The target is a CXXC motif containing zinc binding protein from seed plants (Spermatophyta).

Target sequence: MVFFALLVGAELDGLTNLQPRGGCDDPSYPYYFKLRCESCGETSAKTTCVSLDEVVQLPTGKGTANLLQKCKLCSREGSVVVIPGQGTPLTAEQSQKGEMTCLMVFECRGYEPIEFAFGNGWKAESHACYGFIGVLIISLFFKVHGTPFDIDLSEGEFDEYDEKGECPVALSKLQSTFKVVKKQGFHGKTRYV

Starting minibinder sequence: PSIIVRIIILDIRVKMIIERIREIKRQSGGNTQQEKQEIQQLRREARRLMKRMKELREELREQ

Modelled complex:
Amino acid sequence: MVFFALLVGAELDGLTNLQPRGGCDDPSYPYYFKLRCESCGETSAKTTCVSLDEVVQLPTGKGTANLLQKCKLCSREGSVVVIPGQGTPLTAEQSQKGEMTCLMVFECRGYEPIEFAFGNGWKAESHACYGFIGVLIISLFFKVHGTPFDIDLSEGEFDEYDEKGECPVALSKLQSTFKVVKKQGFHGKTRYV
Amino acid sequence: PSIIVRIIILDIRVKMIIERIREIKRQSGGNTQQEKQEIQQLRREARRLMKRMKELREELREQ
């Protein structure tokens, strides 16, 4: 079995804390990606949906998974387990540095996840905005709690105007990858690096 | 014009572009090839202006 971290990045302009609307650990949030069979290399034709609240029993023994898959070509059986508690929102600071954040970790048996799909169901909030009245005041370090936005990333971009903050916001240059990570015990806790 | 006035003008222009994108999506969904191209052009212009606004804000902060 192999652990994969879903890493995401984007260019955030006036926005911060990009994440699934219910958070990274939202039990019902559907993570969409394709699976590649590790045995024969067959890639599923359609995107697979995996969520924390969809639980199935393993057929060969004790335990559960969030997805069971049998390769149509080689009949190899595999599974995906969603590991909560590992994700963080993508911040404006990370975006500025060109860094990515981890949204979720998946324990995969027999399969490699590929091609994560950004879709609907995202949120972010405006960041470091000031209104027209504030433009006449020389206070550039003023940070205001941002306006929340429901974001649909199906087209890979988002552009809006923060009416409360009186400034534009935008999101572009979406990217994602699955990175192999190792499960480590650290001071009585588990981490994935 | 002052840096502050230039920022205000750019903000107004960006807001107008975003209102146009909202209108395209509201009336027709923005799904035809021609609509997608228009939205793409509008987004590029808005991003150009937002980049200029960011540069001007940095200049103001450095004063």

All structures and binding changes here are computer predictions, with nothing measured at the bench.

The first round makes Ile8→Arg/Lys15→His in the binder's first helix. Ile8 rests on the target's Phe132, while Lys15 lies against its Tyr161 and forms a salt bridge with its Glu163. The variant scores above the starting design and becomes the incumbent. Arg8 still meets Phe132, and His15 stays on Tyr161 while hydrogen-bonding to Glu163. A polar ring may suit these aromatic and acidic neighbours, though either mutation could be responsible.

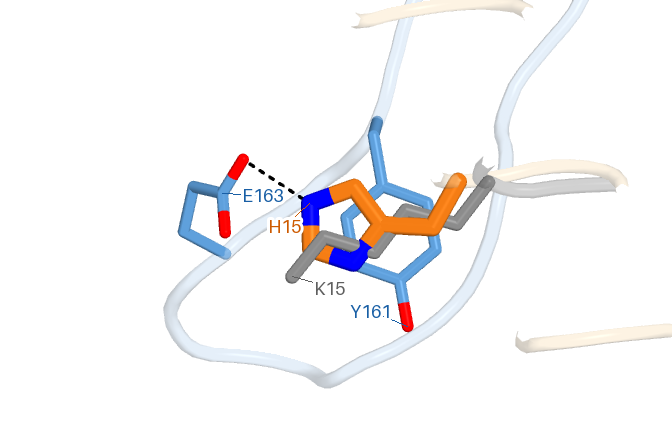
Lys15→His beside the target's Tyr161 and Glu163, with the old side chain gray, the new one orange and target residues blue. The close-ups each come from a single predicted structure, whose polar contacts are dashed; only those that persist from model to model count as bonds in the text.

Round two, Arg8→Ile/His15→Arg, changes the same contacts with the target's Phe132, Tyr161 and Glu163. Predicted affinity decreases. Ile8 finds no lasting partner, while Arg15 keeps Tyr161 and pairs with Glu163. A salt bridge here is apparently not enough to make up for what is removed.

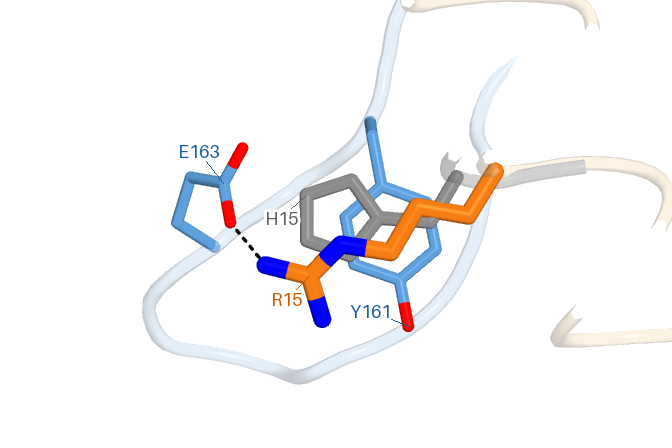
His15→Arg with the target's Tyr161 and Glu163.

Arg8→Lys/His15→Arg again replaces the arginine on the target's Phe132 and the histidine bonded to its Glu163. This too scores below the incumbent. Lys8 holds Phe132, but Arg15 keeps only Tyr161, and the binder's Arg22 and Arg47 lose hydrogen bonds. The shared His15→Arg is a suspect, although position 8 changes both times.

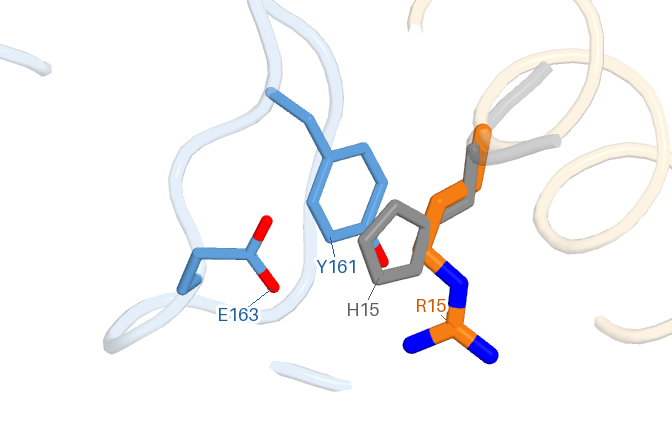
His15→Arg near the target's Tyr161 and Glu163.

Next, His15→Leu/Arg57→Val alters that histidine and a second-helix arginine lying against the target's Tyr130. The variant is predicted to bind worse. Leu15 and Val57 still reach Tyr161 and Tyr130 respectively, but leucine cannot hydrogen-bond to Glu163, which may account for the decline.

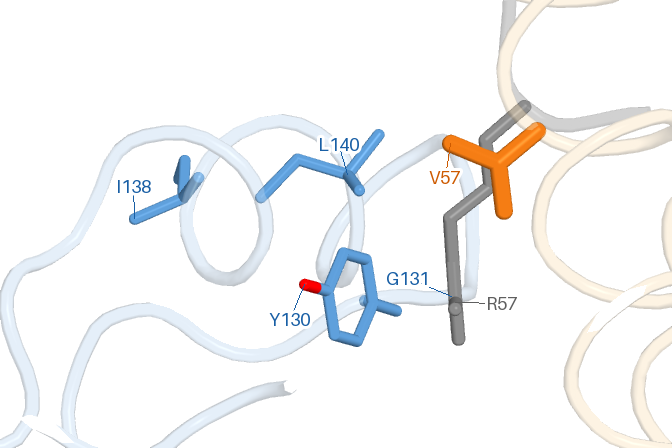
Arg57→Val with the target's Tyr130, Ile138 and Leu140.

In Asp11→Val/Arg57→Tyr, the aspartate being replaced touches and hydrogen-bonds to the target's Tyr161, and the arginine is again the one on Tyr130. Predicted affinity decreases. Val11 stays against Tyr161 without the bond, and Tyr57 only grazes the target's Cys129. Either loss could matter.

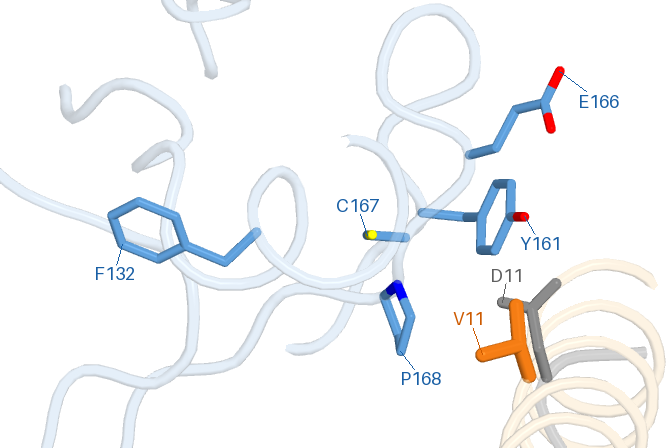
Asp11→Val among the target's Tyr161, Glu166 and Pro168.

Round six is Glu19→Ile/Arg43→Glu. Glu19 sits near the like-charged Glu163 of the target, and Arg43 forms a salt bridge with the target's Asp159. The variant scores far below the incumbent, and the prediction cannot place it reliably. Putting a carboxylate opposite Asp159 probably creates repulsion, outweighing any relief at position 19.

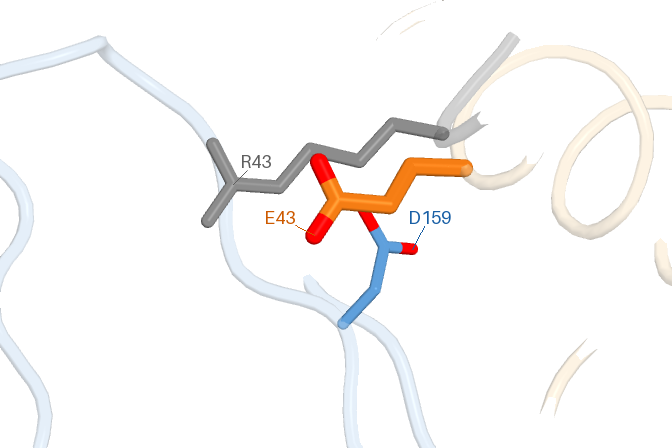
Arg43→Glu and the target's Asp159.

Arg22→Ile/Leu60→Ala follows. Arg22 forms salt bridges with the target's Glu160 and Glu163 and bonds to its Tyr161 backbone, whereas Leu60 has no consistent partner. The design is predicted to bind far worse. Ile22 merely brushes Glu160, and Ala60 stays clear of the target. Losing the arginine's polar network is the likelier cause.

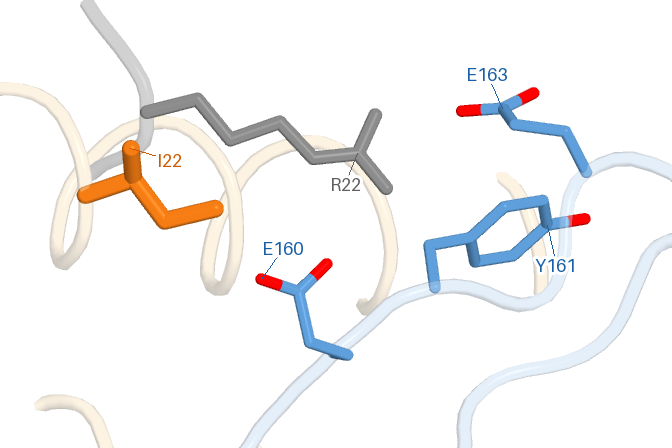
Arg22→Ile facing the target's Glu160, Tyr161 and Glu163.

Asp11→Asn/Arg57→Met returns to the binder residues on the target's Tyr161 and Tyr130. Predicted affinity increases, and this becomes the incumbent. Asn11 keeps the Tyr161 hydrogen bond and adds one to the target's Glu166 backbone, since an amide can donate as well as accept. The binder shifts, with Met57 settling among the target's Ile133, Ile137, Phe141 and Phe142. The binder's Ile4 and Ile7 now reach Phe141, and its Arg8 bonds to the target's Leu140 backbone. Both the added bonding and the hydrophobic burial plausibly help.

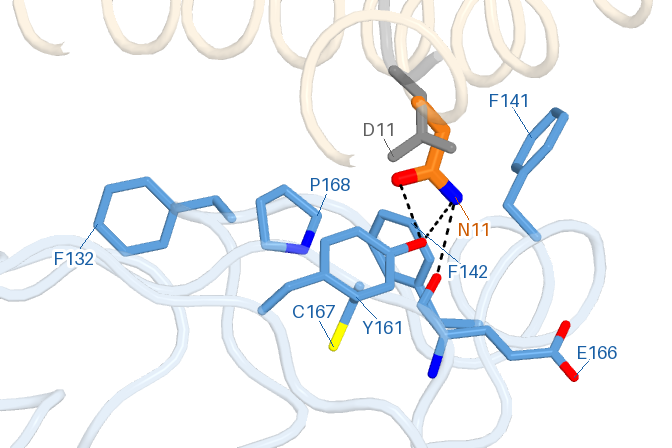
Asp11→Asn with the target's Phe141, Tyr161 and Glu166.

Round nine combines Ile4→Phe/Ile18→Val/Arg22→His/Arg61→Lys. On the target, Ile4 touches Phe141, Ile18 spans Asp159 to Tyr161, Arg22 pairs with Glu160 and Glu163, and Arg61 touches Ile137. The result scores far below the incumbent. Phe4 moves to Ile137, Val18 no longer reaches Asp159, His22 offers only a hydrogen bond to Glu160, and Lys61 disengages. The lost salt bridges again look costly, but every mutation gives something up.

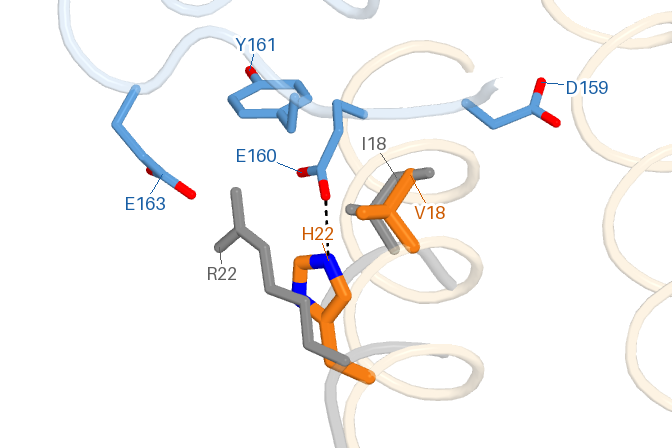
Ile18→Val/Arg22→His along the target's Asp159, Glu160, Tyr161 and Glu163.

Then comes Ile7→Ala/Arg22→Asn/Met50→Phe/Met57→Glu. Ile7 meets the target's Phe141, Arg22 its glutamates, Met50 its Asp13, Pro168 and Ala170, and Met57 the hydrophobic patch around its Ile137. Predicted affinity decreases sharply. The binder repositions, taking Ala7 to Phe132 and Glu57 to Tyr130. Phe50 adds the target's Val169, but Asn22 retains just a hydrogen bond to Glu160. The design probably suffers from both losing charge at 22 and bringing charge to the oily patch.

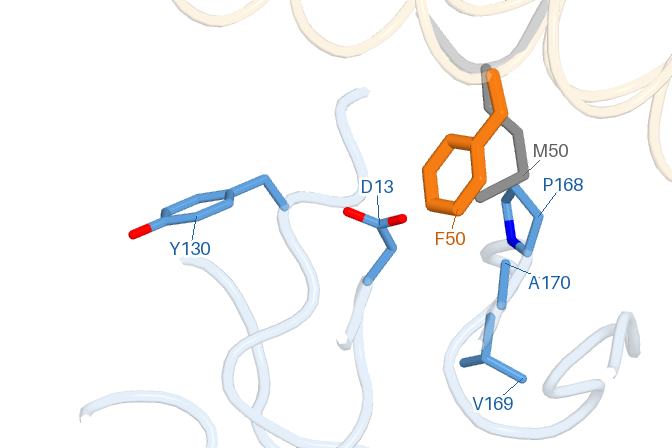
Met50→Phe beside the target's Asp13, Pro168, Val169 and Ala170.

His15→Leu/Lys54→Met replaces the histidine bonded to the target's Glu163 and a lysine that pairs with its Asp13 while lying along its Tyr130 and Ile133. The variant is predicted to bind worse. Leu15 keeps only Tyr161 and Met54 only Tyr130, and the binder's Ile4 and Ile7 slide off Phe141. The missing polar links may have helped hold that alignment.

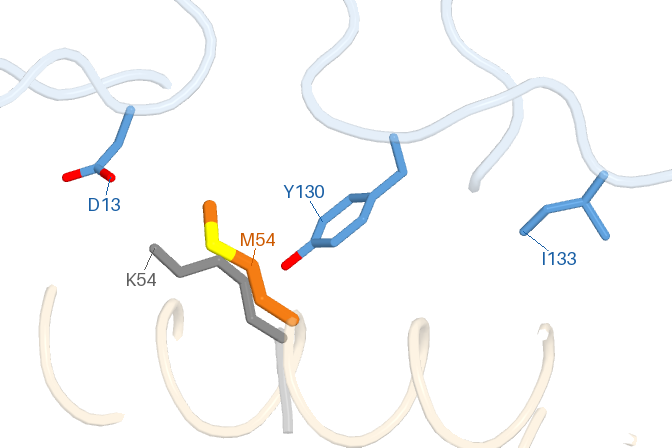
Lys54→Met with the target's Asp13, Tyr130 and Ile133.

Round twelve makes Ile4→Val/Val14→Ile/Met50→Leu/Met53→Leu. Ile4 touches the target's Phe141, Val14 its Pro168, Met50 its Asp13, Pro168 and Ala170, and Met53 its Phe142. The design scores above the incumbent and replaces it. Val4 and Ile14 keep the same partners, Leu50 trades Ala170 for Tyr130, and Leu53 only skims Phe142, while the binder's Arg8 loses its backbone bond. These modest changes do not clearly explain the gain, though branched side chains may fit more snugly.

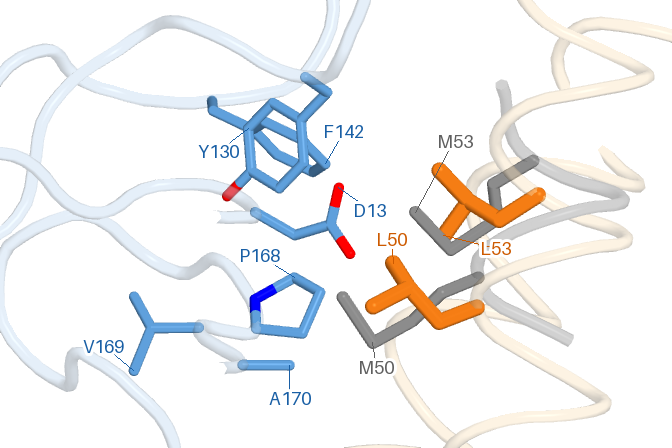
Met50→Leu/Met53→Leu near the target's Asp13, Tyr130, Phe142 and Pro168.

Leu50→Phe/Leu53→Phe enlarges the leucine on the target's Asp13, Tyr130 and Pro168 and the one skimming its Phe142. Predicted affinity decreases. Phe50 leaves Tyr130 for Val169 and Ala170, and Phe53 meets the target's Cys167 and Pro168. The binder's Val4, Ile7 and Arg8 all lose Phe141, suggesting that the bulky rings push it out of position.

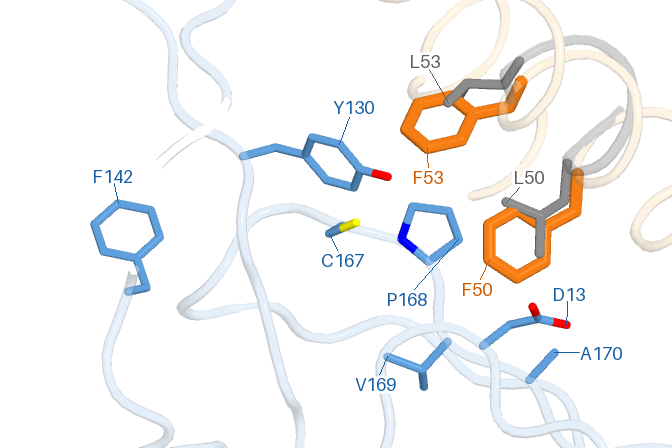
Leu50→Phe/Leu53→Phe around the target's Tyr130, Phe142, Cys167 and Pro168.

With Asn11→Ala/Leu53→Lys, the residues changed are the asparagine bonded to the target's Tyr161 and Glu166 and the leucine near its Phe142. The variant is predicted to bind far worse. Ala11 makes only faint contact, Lys53 turns to the target's Pro168, and the first helix again shifts off Phe141. Both the lost hydrogen bonds and a charge near hydrophobic surface could contribute.

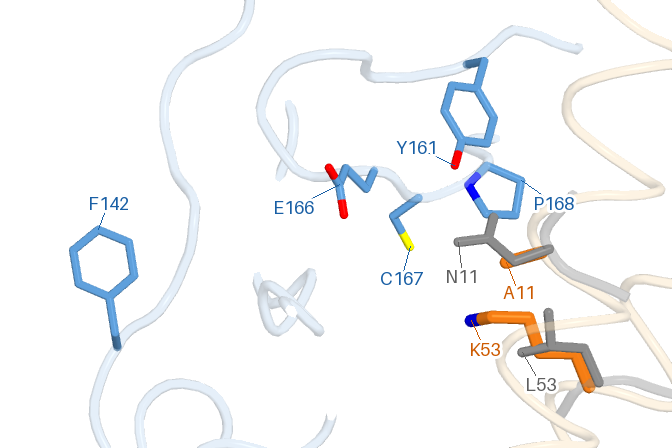
Asn11→Ala/Leu53→Lys with the target's Phe142, Tyr161, Glu166 and Pro168.

In Lys25→Arg/Arg26→Ala/Arg44→Ile/Met57→Gln, only the methionine has lasting contacts, with the target's Ile133, Ile137, Ile138, Phe141 and Phe142. The design scores below the incumbent. None of the new side chains engages the target steadily, and the first helix leaves Phe141. Glutamine is similar in size to methionine but polar, so the loss of hydrophobic character is the likeliest explanation.

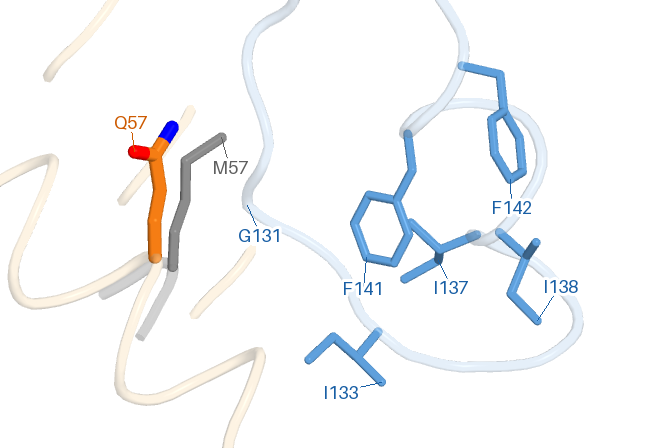
Met57→Gln by the target's Ile133, Ile137, Ile138, Phe141 and Phe142.

Round sixteen is Val4→Arg/Asn11→Ser/Leu53→Ala/Arg61→Leu. On the target, Val4 touches Phe141, Asn11 bonds to Tyr161 and Glu166, Leu53 skims Phe142, and Arg61 touches Ile137. Predicted affinity decreases greatly. Ser11 preserves the hydrogen bonds but no longer nestles against Tyr161, Leu61 keeps Ile137, and Arg4 and Ala53 lose touch with the target. The bonds at 11 seem insufficient when the surrounding packing thins.

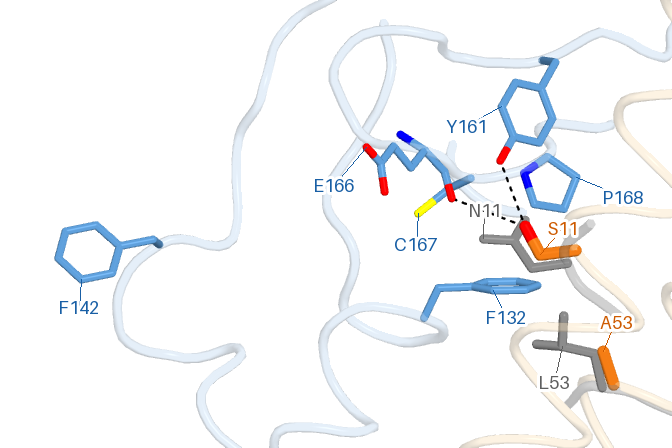
Asn11→Ser/Leu53→Ala near the target's Phe142, Tyr161 and Glu166.

Ile18→Lys/Arg47→Lys changes the isoleucine covering the target's Asp159, Glu160 and Tyr161 and the arginine paired with its Glu157 and Asp159. The variant scores far below the incumbent, with no dependable binding arrangement. Despite the nearby acids, position 18 may need a nonpolar side chain, and lysine at 47 may not reproduce arginine's broader hydrogen bonding.

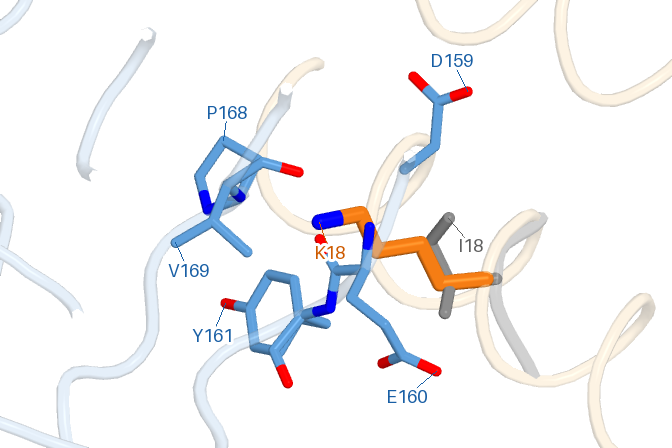
Ile18→Lys, laid onto the earlier design's pose, with the target's Asp159, Glu160 and Tyr161.

The best design overall comes from round twelve and also carries the mutations of rounds one and eight. It scores far above the start, with a confidently predicted interface.

Final sequence: PSIVVRIRILNIRIHMIIERIREIKRQSGGNTQQEKQEIQQLRREARRLLKRLKELMEELREQ

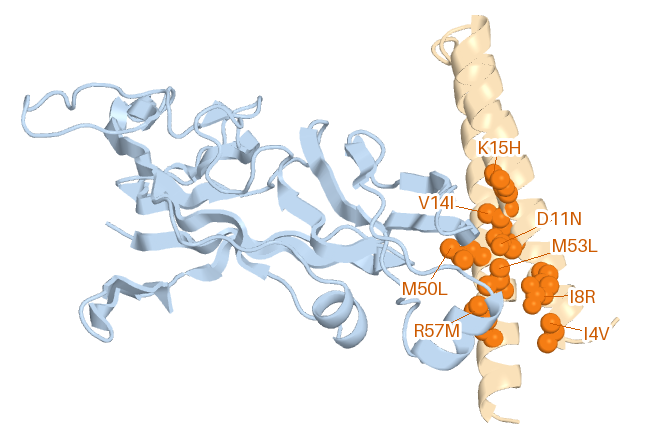
The whole final complex, with the target pale blue, the binder pale orange and side chains that differ from the start as orange spheres.

For this target, the predictions favor a binder that serves both an acidic stretch and a hydrophobic patch, though mutations always came in groups and individual preferences remain inferences. The target's acids call for arginine at binder position 22, facing Glu160 and Glu163, and at 47, facing Glu157 and Asp159, with Lys54 reaching the target's Glu11 and Asp13. Around the target's Tyr161, the favored binder residues are Asn11 and His15, which combine hydrogen bonding with close packing, and the nonpolar Ile18.

The target's patch around Ile137, Phe141 and Phe142 favors flexible, hydrophobic methionine at binder position 57, with Val4, Ile7 and Arg8 gathered on Phe141. Medium-sized aliphatic residues suit positions 14 and 50, beside the target's Pro168, and 53, near its Phe142. The predictions argue against an acid at 43, replacing Arg22, removing the hydrogen-bonding groups at 11 or 15, polar residues at 57, and aromatic bulk at 50 and 53. New contacts elsewhere seem poor compensation when the first helix slips off Phe141.